The target was a putative SirA-like domain-containing protein from Alphaproteobacteria.

Target sequence: MSDDAFLDITADHCPMTFVKVKLKLESLPPGSVLQVRLSDGEPLHNVPRSLLEQGFELVSPPAEDGTGAYLLSARRA

Starting nanobody, numbered sequentially along the chain: QVQLQESGGGLVQPGGSLRLSCAASGTIDELDLMGWYRQAPGKERELVASIFLSYMTNYAESVEGRFTISRDNVKNTLYLQMNSLKPEDTAMYYCRDAVYKSWGQGTQVTVSS

This is the structural model for those sequences.
Amino acid sequence: MSDDAFLDITADHCPMTFVKVKLKLESLPPGSVLQVRLSDGEPLHNVPRSLLEQGFELVSPPAEDGTGAYLLSARRA
Amino acid sequence: QVQLQESGGGLVQPGGSLRLSCAASGTIDELDLMGWYRQAPGKERELVASIFLSYMTNYAESVEGRFTISRDNVKNTLYLQMNSLKPEDTAMYYCRDAVYKSWGQGTQVTVSS
């Protein structure tokens, strides 16, 4: 059974981008991985840094999804 | 504004090694995701390797185990160590910054016996 968690924040703006990711991660069991779709620019700069600052883990670097957005994977520690 | 300048390309025999450098200047505080791309004649530009936050790396399948991307944050320079080079690695290699969507002008790598 595939239990991929996913959140798309491409329509959100600071500070709601990070807040949504944090809340979603905290709703998952410890050790869960959340895949996040985010916009380039400010979110790509700030969201990963904010997650690391709060003690979450980045599982993979952001990768382009072919539409101008990026996919990032983070884990609840 | 970010300006990127590649160097280190050249002609090398199969099995040889090269190290590419990409010097970044300008507004460099937000260079969180950088990468190396390549374009062979008649082909589309493709991602070779990327590095995020100076430590998280990703590699194309065709180069994994042979190429190593790294970054020197003091010098603001991105590197690509290319070992065990093959004729298929022949291409123009470009440095890219994803945050500002900047490209360098490229450096040619030619692997030929």

Every structure and outcome here was computed, and none was measured in an experiment.

We begin with D32W/T57D/N58V/A98T, spread over the nanobody's three CDR loops. This change seemed to hurt predicted binding. Neither this candidate nor the starting design could be placed reliably on the target, so there were no contacts to explain the difference. The starting design remained our reference, the best so far.

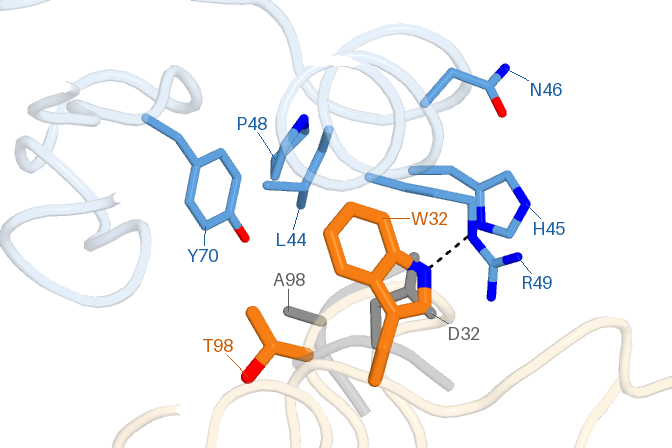
D32W and A98T are shown with target L44, H45, R49 and Y70, with old side chains gray, new ones orange and target residues blue. Each close-up shows one of several predicted models, with close polar atoms joined by dashes; the discussion ignores those that don't recur across predictions.

The next candidate, D29S/F52K/L53F/V99I, also touched all three loops, and it was predicted to bind less strongly than the reference. It removed an acid from CDR1 and put a charge in place of a ring in CDR2. With the binding mode still uncertain, no single substitution could be blamed, and all were dropped.

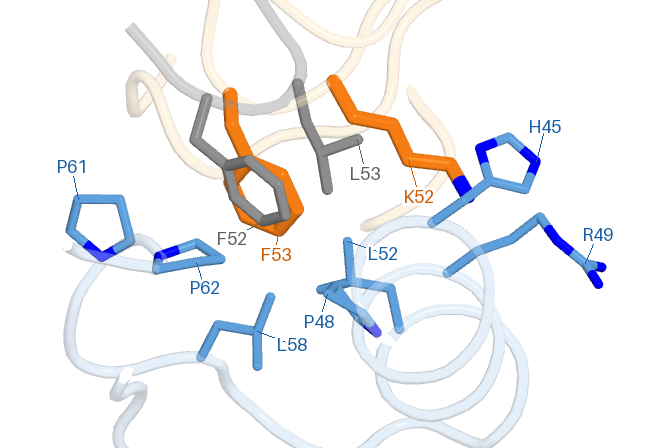
L53F and F52K are shown with target P48, L52, L58, P61 and P62.

With K101R, in CDR3, binding was expected to increase, and the model now settled on a credible complex. The arginine lay against target D40, formed a salt bridge with it and hydrogen-bonded to its backbone. Lysine is positive too, but arginine's broad, flat guanidinium group offers more hydrogen-bond donors, which may have let it engage side chain and backbone together. This candidate became the reference.

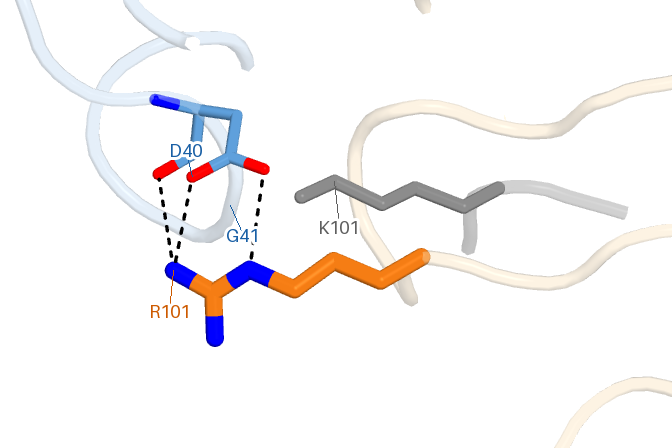
K101R is shown with target D40 and G41.

L33M/R101Y, in CDR1 and CDR3, probably left the nanobody binding far less tightly. In the reference, its L33 had rested on target L44 and Y70 while its R101 held target D40, but the candidate had no dependable placement. Tyrosine cannot form a salt bridge, which is one plausible cause, although the more flexible methionine may have contributed. We kept the reference.

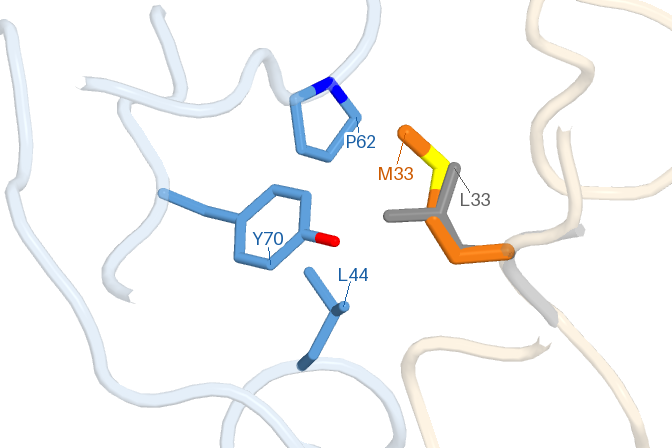
L33M is shown with target L44, P62 and Y70.

Next came L31F/A98P, again in CDR1 and CDR3, and the modelled interaction gained strength. Binder L31 had made no lasting contact, whereas the larger phenylalanine spread across H45, P48, R49 and L52 on a target helix. Binder P98 preserved the alanine's backbone hydrogen bond with target G41 and its contact with Y70, and it also reached L44. Both substitutions thus added nonpolar contact.

The rest of CDR1 rearranged as well. Binder D29 took over the contacts with target H45 from E30 and D32, binder D32 lost a salt bridge to target R49, and binder L33 picked up target P62. Both substitutions were carried forward.

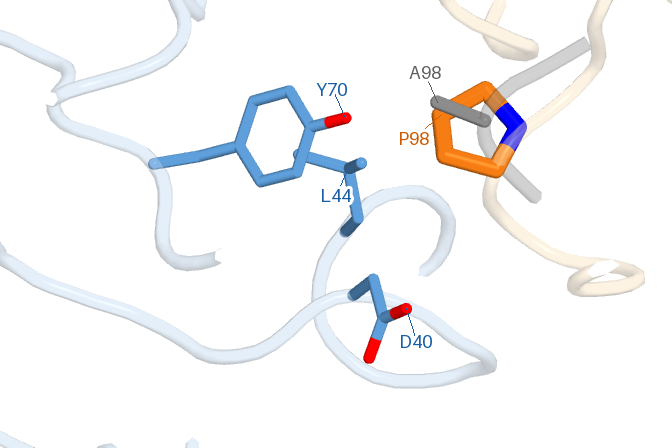
A98P is shown with target D40, L44 and Y70.

After L33P/S54N/T57Y/N58I, one substitution in CDR1 and three in CDR2, predicted binding was better than that of the reference. At binder position 33, leucine had touched target P62 and Y70, and proline touched L44 and P62. Binder N58 had only grazed target P61, but isoleucine settled against P61 and A63, a nonpolar stretch of loop that should suit it. Positions 54 and 57 had no persistent contact before or after.

Elsewhere, binder F31 gained target P48, and binder R96 gained a salt bridge with target E64 and a hydrogen bond to Y70. Binder D29 and V99 gave up some packing. The credit could not be divided, and the whole set entered the reference.

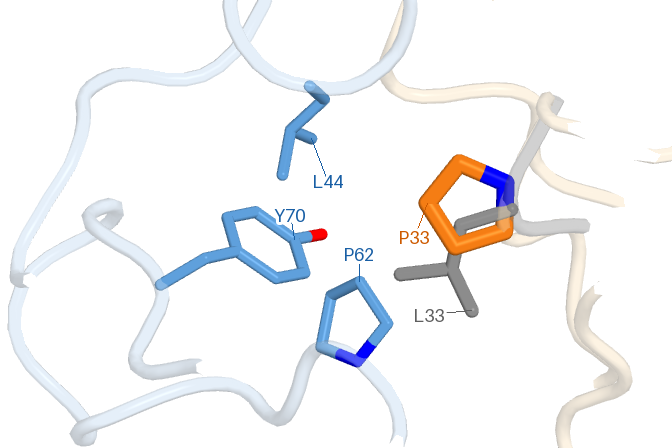
L33P is shown with target L44, P62 and Y70.

The D29N change, in CDR1, seemed to weaken predicted binding. The aspartate had hydrogen-bonded to target H45, while the asparagine merely leaned against it. The two are almost the same size, so the likely lesson was that a charged carboxylate makes a better partner for this histidine than a neutral amide. The aspartate stayed.

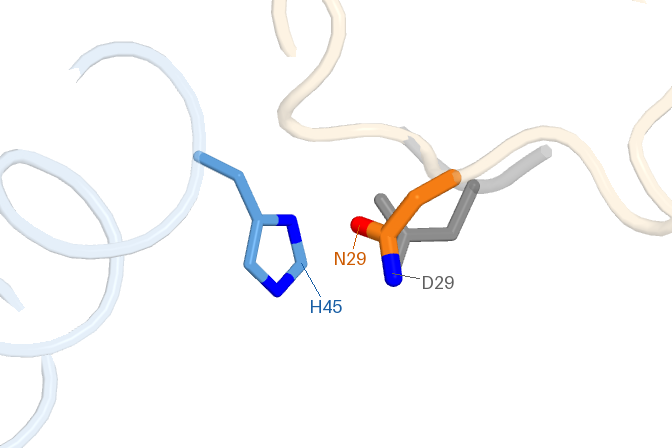
D29N is shown with target H45.

The I58H/V99F candidate, altered in CDR2 and CDR3, was computed to bind far less strongly than the reference. The more polar histidine lost the isoleucine's hold on target P61 and A63. Binder V99 had sat on target L44 and H45, whereas the bulkier phenylalanine lay over G41, E42 and H45. Binder F31 also slipped off target P48, though D29 gained packing on H45. Either substitution could have been responsible, and neither was kept.

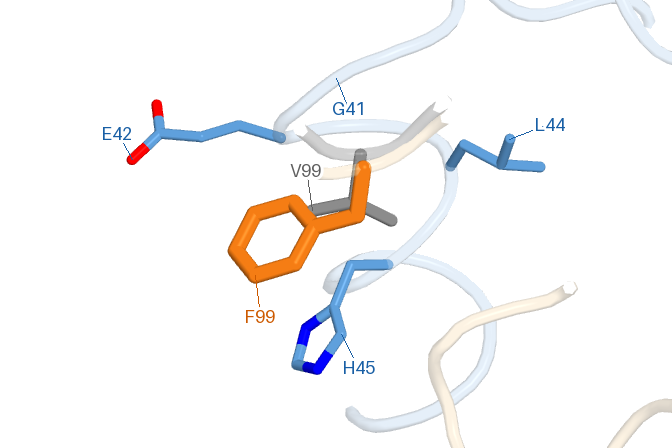
V99F is shown with target G41, E42, L44 and H45.

With F31L, which restored the original CDR1 residue, binding was expected to fall sharply. Where phenylalanine had covered target H45, P48, R49 and L52, leucine reached only R49. Binder D29 lost its hydrogen bond to target H45, and binder R96 swung from target E64 and Y70 to D40. Because this substitution stood alone, it showed the value of F31, whose broad ring probably covered the helix and steadied the surrounding contacts. The reference stood.

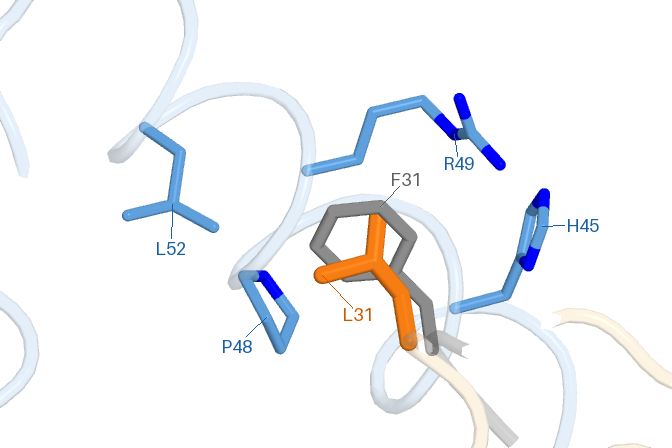
F31L is shown with target H45, P48, R49 and L52.

D29I/P98Y/V99P/R101Y, one substitution in CDR1 and three in CDR3, probably left the nanobody binding much less tightly. The model no longer found a convincing arrangement. The candidate had given up the side chains that bonded to target H45 and D40, and it had replaced the compact pair lying against target L44. With so much disturbed at once, no cause could be singled out, and we set it aside.

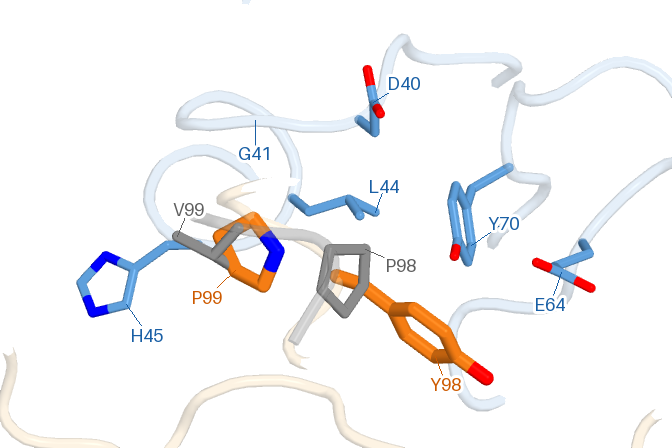
P98Y and V99P are overlaid on the reference complex, with target G41, L44, H45 and Y70.

Under R101G, in CDR3, the predicted interaction lost strength. Glycine has no side chain, and the salt bridge, hydrogen bond and packing with target D40 all disappeared. Binder V99 also left target L44, while binder D29 added packing on H45. The complex was still well defined, so the arginine appeared helpful without being indispensable at this stage. It was retained.

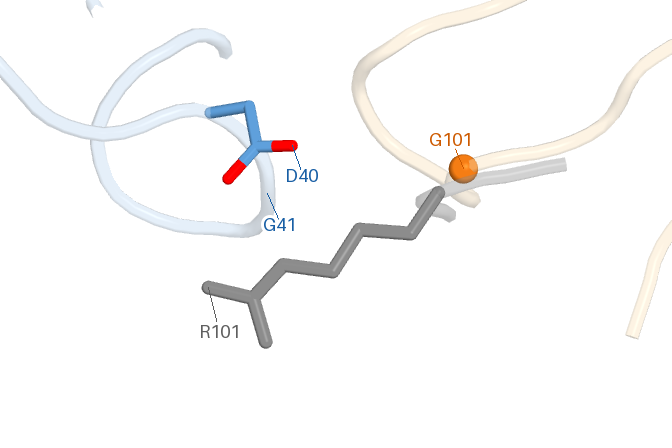
R101G is shown with target D40 and G41.

After M56I/P98F/R101K, in CDR2 and CDR3, computed binding was far worse than that of the reference, and the placement became unreliable. Binder M56 had lain along target S60 and P61, where a branched isoleucine might fit differently. Phenylalanine brought bulk to the proline's site on target L44 and Y70, and lysine kept the charge facing D40 but not the guanidinium group. Any of these could have mattered, and none was adopted.

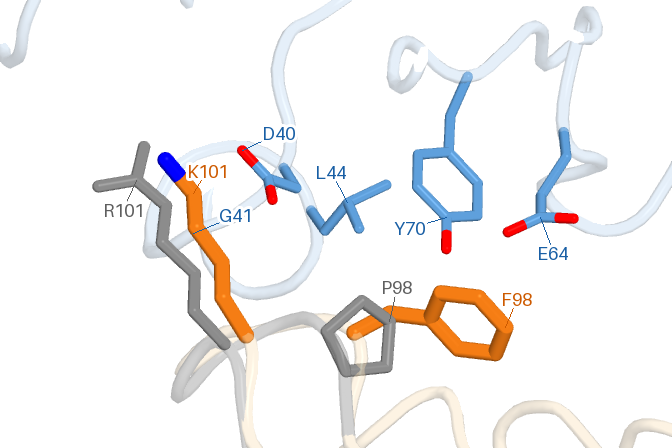
P98F and R101K are overlaid on the reference complex, with target D40, G41, L44 and Y70.

The L53I/P98Y change, also in CDR2 and CDR3, seemed to do great harm to predicted binding. Binder L53 had touched target L52, and P98 had fitted against target G41, L44 and Y70, but the candidate gave no trustworthy complex. Since leucine to isoleucine is a modest step, suspicion fell on the tyrosine, which may have crowded the site or freed a backbone that proline had restrained. It was never tested alone, however, and the reference was unchanged.

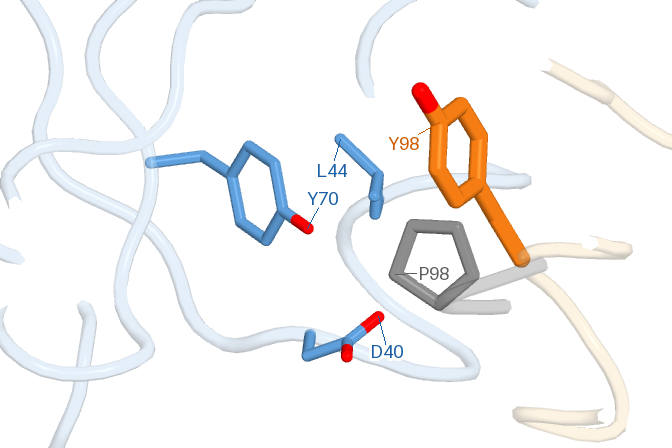
P98Y is shown with target D40, L44 and Y70.

The F31L/N54S/P98A/R101K candidate returned four positions across the three loops to their starting residues, and it was predicted to bind far more weakly. Its position on the target was again uncertain. Losing the ring on the target helix had already been costly by itself, so this result said little about the proline, the arginine or the non-contacting N54. All four reference residues stayed.

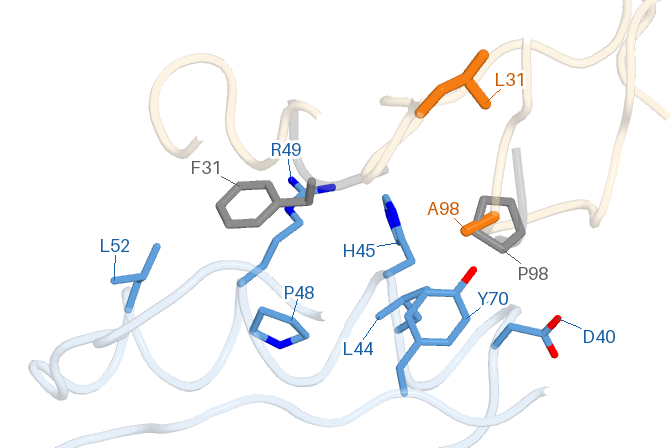
P98A and F31L are shown with target L44, H45, P48, R49, L52 and Y70.

With E30D/D32N/Y100S, in CDR1 and CDR3, binding was expected to rise above the reference. Binder positions 30 and 100 had no stable target contact in either form, and position 32 only brushed target H45 before and after. Their own contacts therefore did not explain the gain.

The differences lay elsewhere. Binder D29 added packing on target H45, and binder M56 reached target L58. Binder R96 exchanged target E64 and Y70 for a salt bridge with D40, and binder V99 lost target L44. The substitutions may have adjusted how the loops sat, and together they gave us a new reference.

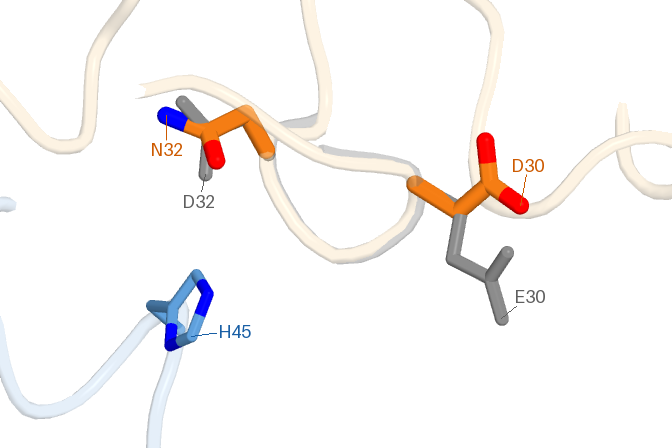
D32N and E30D are shown with target H45.

D29Y/V99G, in CDR1 and CDR3, probably left the nanobody binding far less tightly. Both original residues had touched target H45, the aspartate also through a hydrogen bond. With a large ring replacing one and no side chain left at the other, the model could not place the binder with confidence. Disrupting both contacts with the histidine was a plausible cause, and the pair was discarded.

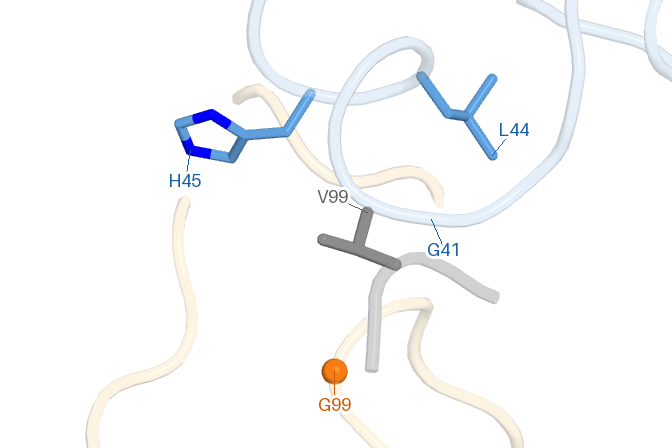
V99G is overlaid on the reference complex, with target G41, L44 and H45.

With N32S, in CDR1, the modelled interaction lost strength against the reference. The asparagine's light touch on target H45 vanished with the shorter serine. Binder D29 lost its packing on H45 and binder M56 lost target L58, though V99 regained L44. The asparagine may therefore have acted mostly by supporting other residues, and we kept it.

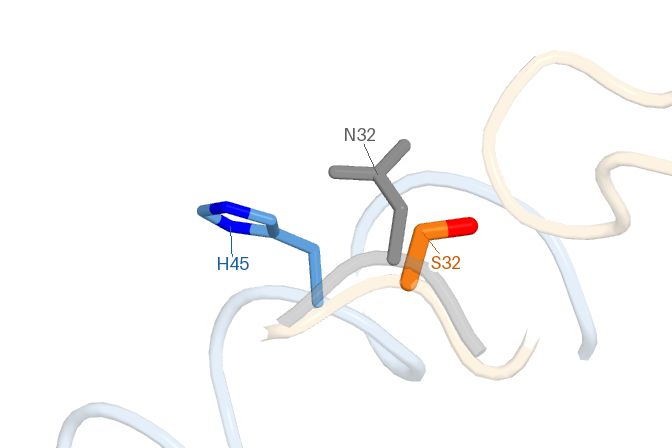
N32S is shown with target H45.

After D29N, now made in this newer CDR1 background, predicted binding was far worse than that of the reference. This time the asparagine kept the hydrogen bond to target H45 but lost the packing, while binder V99 regained target L44. Such small shifts hardly accounted for so large a drop. Asparagine had fared worse with or without the hydrogen bond, which suggested that the negative charge itself mattered. It too was dropped.

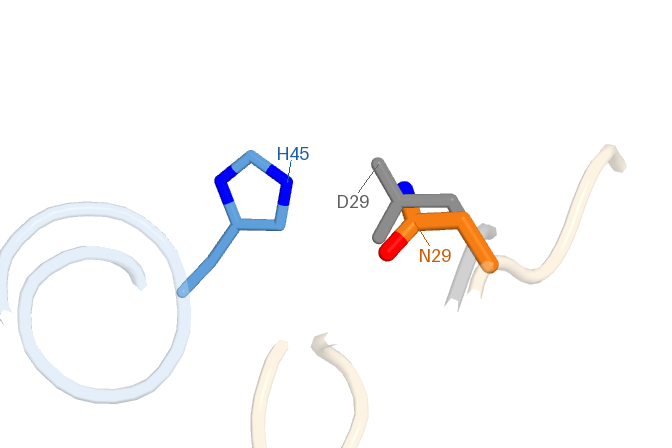
D29N is shown with target H45.

The best design overall was thus the one produced by E30D/D32N/Y100S, which also carried K101R, L31F/A98P and L33P/S54N/T57Y/N58I. It had a confidently modelled interface and was predicted to bind far better than the start.

Its sequence was: QVQLQESGGGLVQPGGSLRLSCAASGTIDDFNPMGWYRQAPGKERELVASIFLNYMYIYAESVEGRFTISRDNVKNTLYLQMNSLKPEDTAMYYCRDPVSRSWGQGTQVTVSS

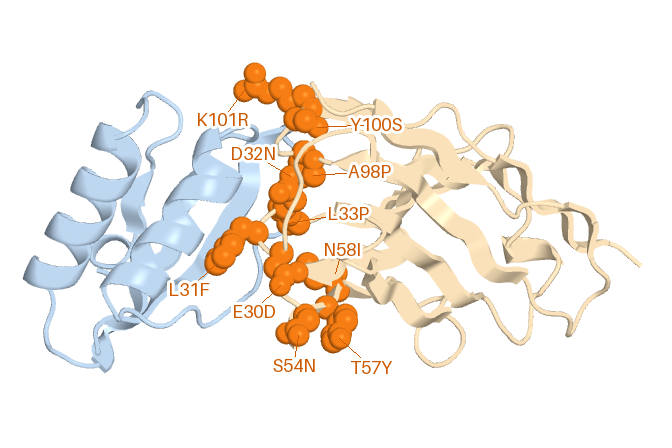
The whole final complex is shown with the target pale blue, the binder pale orange and side chains that differ from the start as orange spheres.

So what did this target want? On its helix, the predictions favored a broad aromatic ring at binder position 31, covering target H45, P48, R49 and L52, with an aspartate at 29 bonding to H45. At target D40 they favored arginine at binder position 101, joined in the best design by R96. These preferences at 29, 31 and 101 had the firmest support, since each was tested alone, as was the preference for asparagine over serine at 32.

The remaining interface was largely nonpolar, and its evidence was less direct. Compact binder residues P33 and P98 met target L44, with P98 also bonding to G41 through its backbone, and V99 sat on target H45. Binder F52, M56 and I58 covered the target loop from L58 to A63, while framework Y37 hydrogen-bonded to target E64.

The predictions argued against neutralizing binder position 29, shrinking 31 or removing the arginine at 101. More tentatively, because these substitutions only came in combinations, they also argued against large rings at 98 or 99 and a polar residue at 58.